A phenylalanine on an edge strand sits in the middle of this site, with a groove between helices to one side and a ring of charged residues around it. The target is a penicillin-binding transpeptidase domain-containing protein from an unclassified Rickettsia, and the binder is a 67-residue miniprotein.

Target sequence: MKKLILYLSIGLLFNTSSLADTKCFLAKENDKIIKQEGDCASRYTPCSTFKIAISLMGYEEGLLVDETHLELPFKEGYVDWLDRWKQPHNPTTWMQNSCVWYSQVLTQKLGMSKFKDYVVKFNYGNQNVLGDKGKNNGLTNSWLSSSLEISPEEQSVFLQNLIDNKLPINANSG

Starting binder: RRRRLLIIVAPLEVPPGVLDPEYVLDPVQIKIVDDELSDEEVERIVREAEEEGRRRQREMDAAAAAQ

Predicted structure:
Amino acid sequence: MKKLILYLSIGLLFNTSSLADTKCFLAKENDKIIKQEGDCASRYTPCSTFKIAISLMGYEEGLLVDETHLELPFKEGYVDWLDRWKQPHNPTTWMQNSCVWYSQVLTQKLGMSKFKDYVVKFNYGNQNVLGDKGKNNGLTNSWLSSSLEISPEEQSVFLQNLIDNKLPINANSG
Amino acid sequence: RRRRLLIIVAPLEVPPGVLDPEYVLDPVQIKIVDDELSDEEVERIVREAEEEGRRRQREMDAAAAAQ
Repeated sequence: MKKLILYLSIGLLFNTSSLADTKCFLAKENDKIIKQEGDCASRYTPCSTFKIAISLMGYEEGLLVDETHLELPFKEGYVDWLDRWKQPHNPTTWMQNSCVWYSQVLTQKLGMSKFKDYVVKFNYGNQNVLGDKGKNNGLTNSWLSSSLEISPEEQSVFLQNLIDNKLPINANSG
Repeated sequence: RRRRLLIIVAPLEVPPGVLDPEYVLDPVQIKIVDDELSDEEVERIVREAEEEGRRRQREMDAAAAAQ
């Protein structure tokens, strides 16, 4: 009895090692879920995944044209968490490096009115772009561990609409 | 035949003390595939995404433990 109990406890420890599973795994073919595991309904901060939405805004407004226009220089005061961000970036290198300051420069060029309008048009999660309480930083920070949140389920709907050209924007931007 | 896949992998939690900005800034994986794919290729793509998600979770957990 004691040896059997210890064996089961050791087995449980190996199973807890397999708890390196993800919070949510969601796979869809078109609109059909082909695999879904975990909690896909709870909202999370989108962080760098929000660059997809910002790129759509940039192309729709003509700020971005192709894979190399607009090139923006790095400037003192920009977010510089990684050395690879401390150089000029264009749409290609922005996406490759998840360059936060490039996203922030784009949203500043849009302005809050347009930025909010796009987030609403995209039905993006909780649509809360107010940012941190008392900081007036929503335009540049709402998607970075701040007010804007979206679930994997909601993200899949946004992305499916993008793929299907159902977002209320020019199809060429998509 | 032409098939379109959308895969989203969200980690359980970004562990406290993870210093690599890539995991803090981009913990969620998004894959979009639009190509001619057999059933076997679809199963492989889904399995590889699952394995990658588990690998990234283990790396985040290991980085947190090293703090």

Binder L6, I8 and A10 pair through their backbones with the target strand running from K23 to K28. Binder V46, A49 and E50 cover the phenylalanine, target F25, while binder L25 reaches target S48, W81 and W85. The structures here are computed, as is every verdict on whether an edit strengthens, weakens or maintains binding; nothing is measured. All edits are to the binder, and each mutant is compared with the template, the best design up to that point.

The mutant with R4L, D26H, E50L and Q57L is less likely to bind, by the model. Binder R4 gives up its salt bridge to target D164 and its backbone bond to N30. Binder L50 still covers target F25 but cannot pair with K35, and the pose shifts. Lost charge pairing is a plausible cost, though no edit is tested alone.

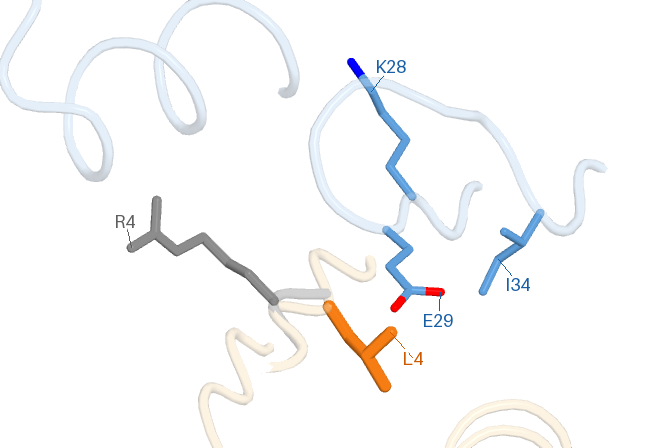
R4L near target K28, E29 and I34, with the old binder laid onto the new pose, the old side chain gray, the new one orange and target residues blue. Here and below, any dashes link polar atoms that lie close in one sampled model; only those that persist from model to model count as bonds in the text.

Combining L5N, I8L and Q57M is predicted to be damaging. Binder I8 bonds to the backbone of target L26 and fills the groove at P152, Q155 and S156, whereas leucine, in a different pose, meets only A27. Isoleucine's branched side chain favors strands, so the swap may loosen the pairing.

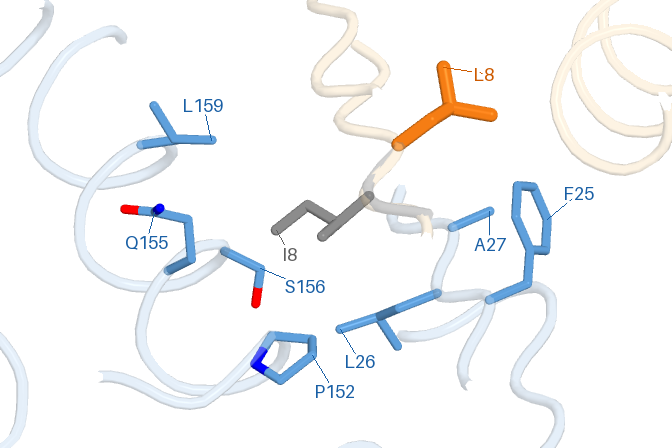
I8L with target F25, L26, A27, P152, Q155 and S156.

V9Y, I30W, V46Q and R54N together leave the design less likely to bind, by the model. Binder W30 reaches target I52 but leaves T49 and Q155, binder Q46 comes off target F25, and binder N54 forgoes the salt bridge to target D21. The pose shifts and binder A10 loses its backbone bond to target K23, suggesting that the larger rings displace the strand.

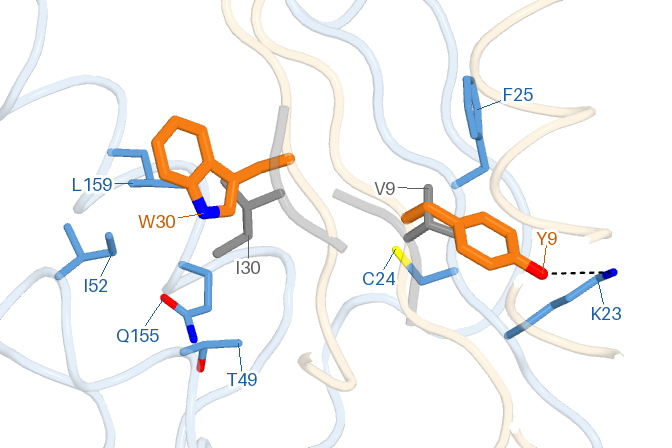
I30W and V9Y among target K23, F25, T49, I52, Q155 and L159.

The set L5I, A10P and P21E is predicted to be severely damaging. No reliable placement emerges, so there are no new contacts to read. In the template, binder A10 bonds to the backbone of target K23 and C24. Proline lacks an amide hydrogen, which makes it the leading suspect.

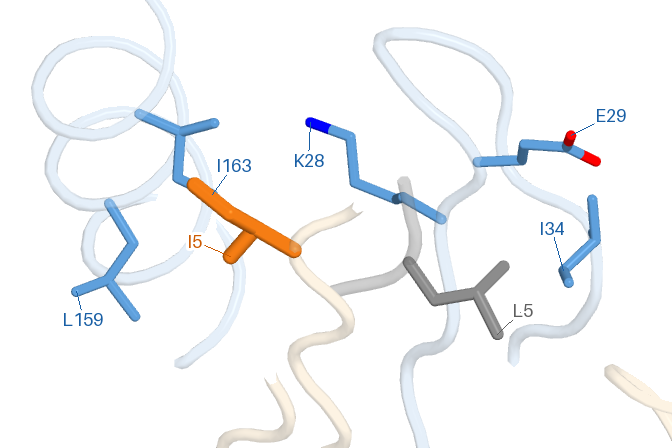
L5I laid onto the template's pose, near target K28, E29, I34, L159 and I163.

With A10I, P11Y, P21L and V46I, the binder is less likely to bind, by the model. Binder I10 keeps the backbone bonds and adds contact with target P152, and binder I46 extends to target I34. However, binder position 21 leaves target L82, and binder Y23 displaces L25 from target W81 and W85. The contacts do not clearly explain the loss.

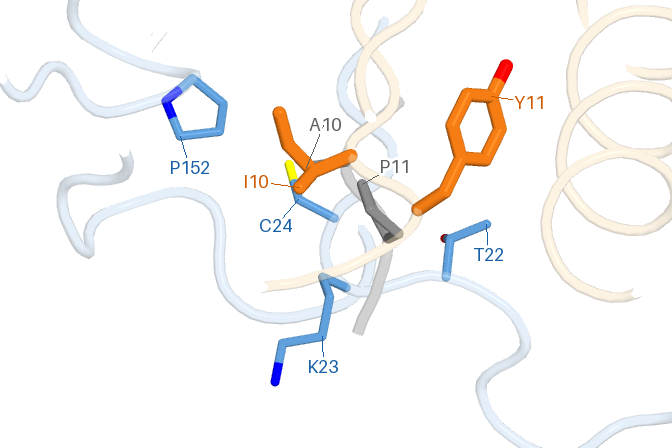
A10I and P11Y beside target T22, K23, C24 and P152.

I7G, L12M and V28A are predicted to be damaging as a group. Binder M12 and A28 keep their predecessors' partners, but glycine removes the side chain that lay on target F25 and A27, and the pose shifts. A less covered, more flexible strand is the probable cause.

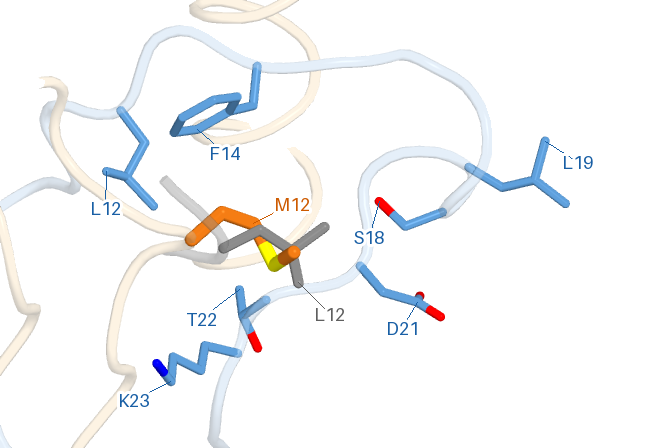
L12M near target L19, D21, T22 and K23.

The pair I32G and E50D is predicted to be tolerated, and the template stays as it is. Binder D50, though shorter, still touches target F25 and forms the salt bridge to K35. Binder G32 abandons target I163, so that contact appears dispensable here.

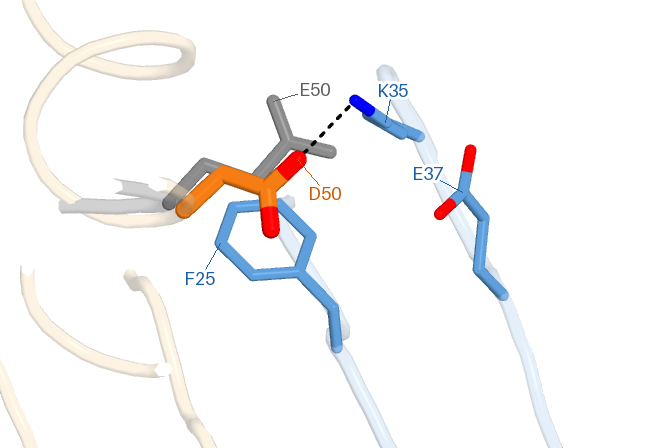
E50D with target F25, K35 and E37.

V46E with E50D is also predicted to be tolerated, without replacing the template. Binder E46 only grazes target F25 and A27, and binder D50 now lacks the bridge to target K35. New contacts in the shifted pose, with target Y44, C47 and W81, may compensate.

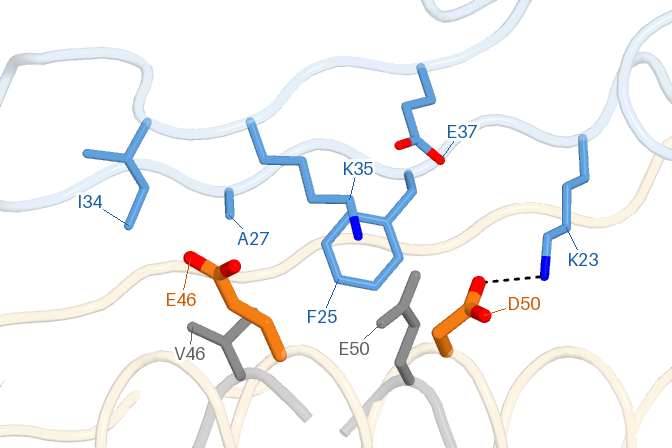
E50D and V46E near target F25, A27, I34, K35 and E37.

P11Q and D26N make a mutant that is more likely to bind, by the model, and it becomes the template. Binder D26 only skims target S48, whereas the neutral asparagine hydrogen-bonds to it, and binder P27 settles against target C47. Binder Q11 makes little contact but supplies a backbone amide hydrogen that proline lacks. Either edit could be responsible.

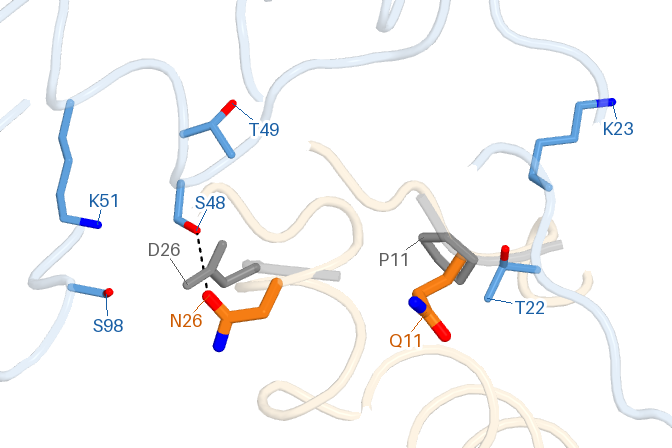
D26N and P11Q with target T22, K23, S48, T49, K51 and S98.

The combination of R3N, L6Y, A10W and R54F is predicted to be damaging. Binder Y6 and W10 lose the backbone bonds to target K28, K23 and C24, and the tyrosine leaves the groove for target E29. The salt bridges from binder positions 3 and 54 also vanish. The pose shifts, perhaps because the paired strand cannot house these rings.

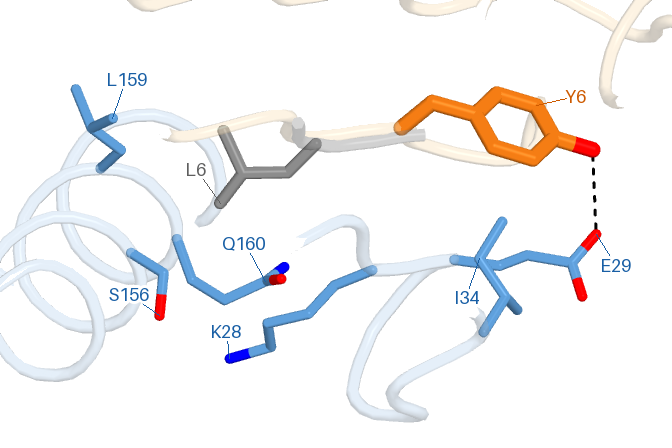
L6Y among target K28, E29, I34, S156, L159 and Q160.

L6P, A10S and R54H are predicted to be advantageous, and all are carried forward. Binder P6 and S10 also surrender their backbone bonds, but now binder I7 takes over the bond to target K28 and binder L5 reaches target I163. This suggests that the strand slides by one residue into a better fit. Binder H54 trades salt bridges with target D21 and E37 for a hydrogen bond to the backbone of A20.

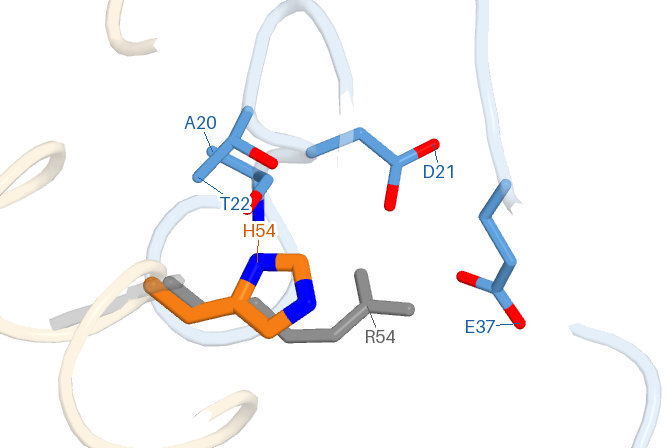
R54H beside target A20, D21, T22 and E37.

Adding R2S, L5I, L19R and L25Q yields a design more likely to bind, by the model, and this is the new template. Binder positions 2 and 19 have no lasting target contact before or after, and binder I5 stays on target I163. Binder Q25 keeps the bonds to target S48 and the contact with W81 but lets go of W85, while binder E22 gains target L82. These small differences do not single out a cause.

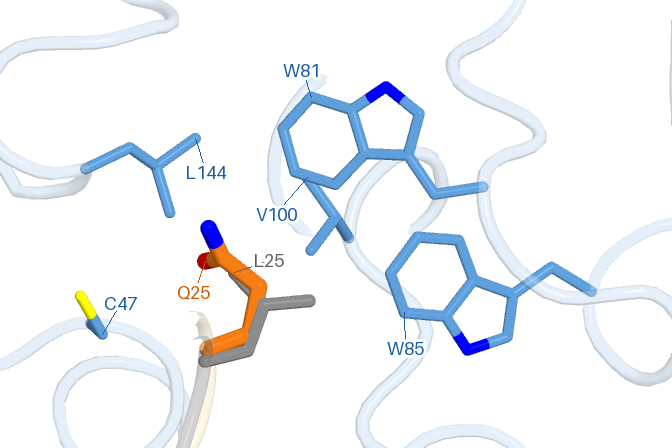
L25Q near target C47, W81, W85, V100 and L144.

A mutant carrying V42F and D61S is predicted to be damaging. Binder V42 only brushes target I34, while phenylalanine presses on both I34 and E29. Binder V46 and R4 lose their respective close contacts with those residues, so the ring may simply crowd out its neighbors. Binder position 61 has little contact either way.

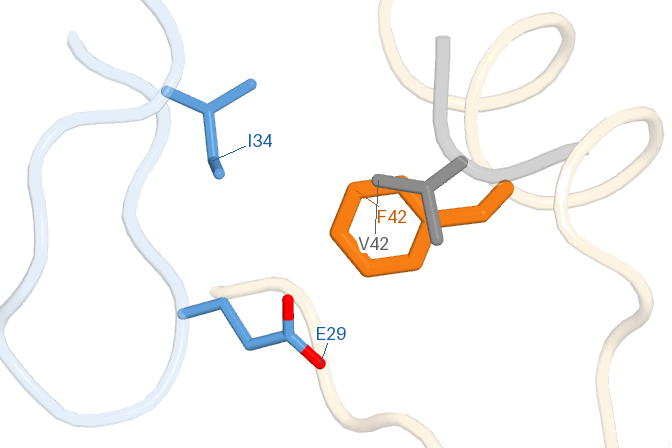
V42F against target E29 and I34.

I5R, E22F, Q25W and V46Y leave the binder far less likely to bind, by the model, and no dependable pose is found. In the template, binder I5 rests on target I163, binder E22 forms a salt bridge with target R84, binder Q25 lies against target W81, and binder V46 fits among target F25, A27, I34 and K35. Added bulk or lost charge pairing could each contribute.

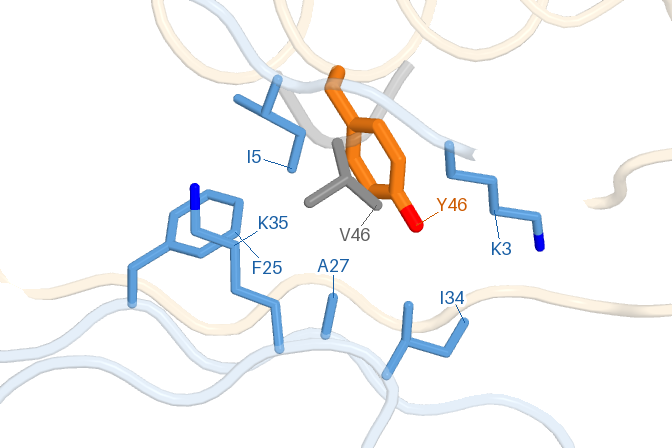
V46Y with target F25, A27, I34 and K35.

Q11L, Q25L and N26D are together predicted to be severely damaging. Binder position 11, by now paired with the backbone of target K23 and C24, keeps those bonds as leucine. Binder L25 regains target W85, and binder D26 still bonds to target S48. Side-chain contact with target C24 is lost, as are contacts with C47 and L82, which seems too little to explain so large a drop. Since two edits restore starting residues, the neutral amides probably matter, at least as a set.

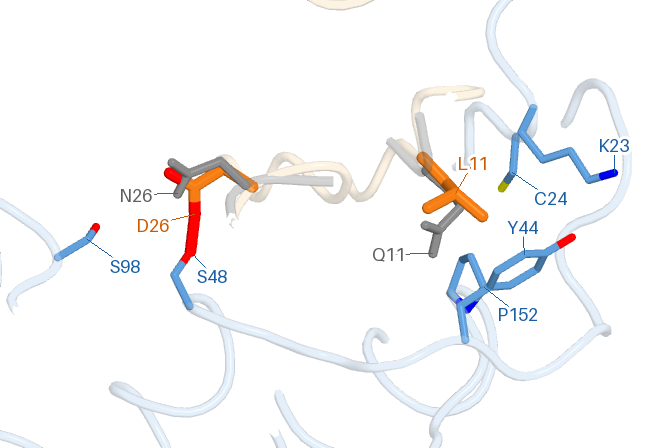
Q11L and N26D among target K23, C24, Y44, S48, S98 and P152.

The best design overall carries R2S, L5I, L6P, A10S, P11Q, L19R, L25Q, D26N and R54H. It has a confidently modelled interface and is far more likely to bind than the start, by the model.

Final binder: RSRRIPIIVSQLEVPPGVRDPEYVQNPVQIKIVDDELSDEEVERIVREAEEEGHRRQREMDAAAAAQ

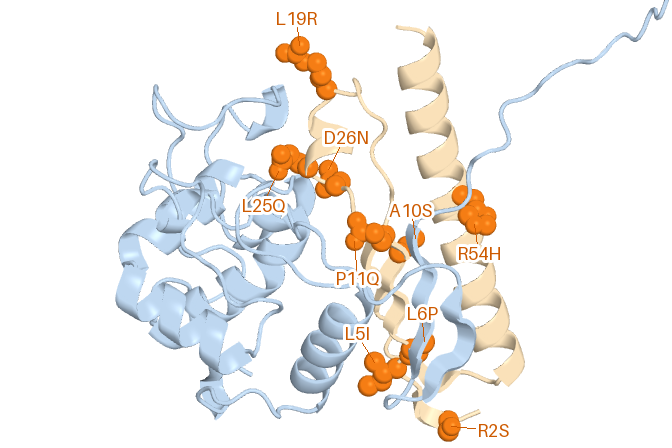
The whole final complex, with the target pale blue, the binder pale orange and side chains that differ from the start as orange spheres.

The predictions favor a binder that extends the target's sheet, with binder I7, V9 and Q11 bonding to the backbone of target K28, L26, C24 and K23. Branched aliphatic side chains suit the groove: binder V9 at target P152, Q155 and S156, and binder I7 and I30 at target L159. Target F25 is covered by binder I8, V46, A49 and E50, although position 46 also tolerates glutamate alongside E50D.

At the polar end of the site, the predictions favor neutral amides at binder positions 11, 25 and 26, the latter two bonding to target S48. Around the rim, binder R4, E13, E22 and E50 meet opposite charges on target E29, K23, R84 and K35, though not every salt bridge proves necessary.

The predictions argue against glycine or proline within the paired stretch, although proline just before it, at binder position 6, is part of the best design. They also disfavor new aromatic rings, since every mutant introducing phenylalanine, tyrosine or tryptophan fares worse. All edits come in groups, so these preferences are inferences rather than isolated effects.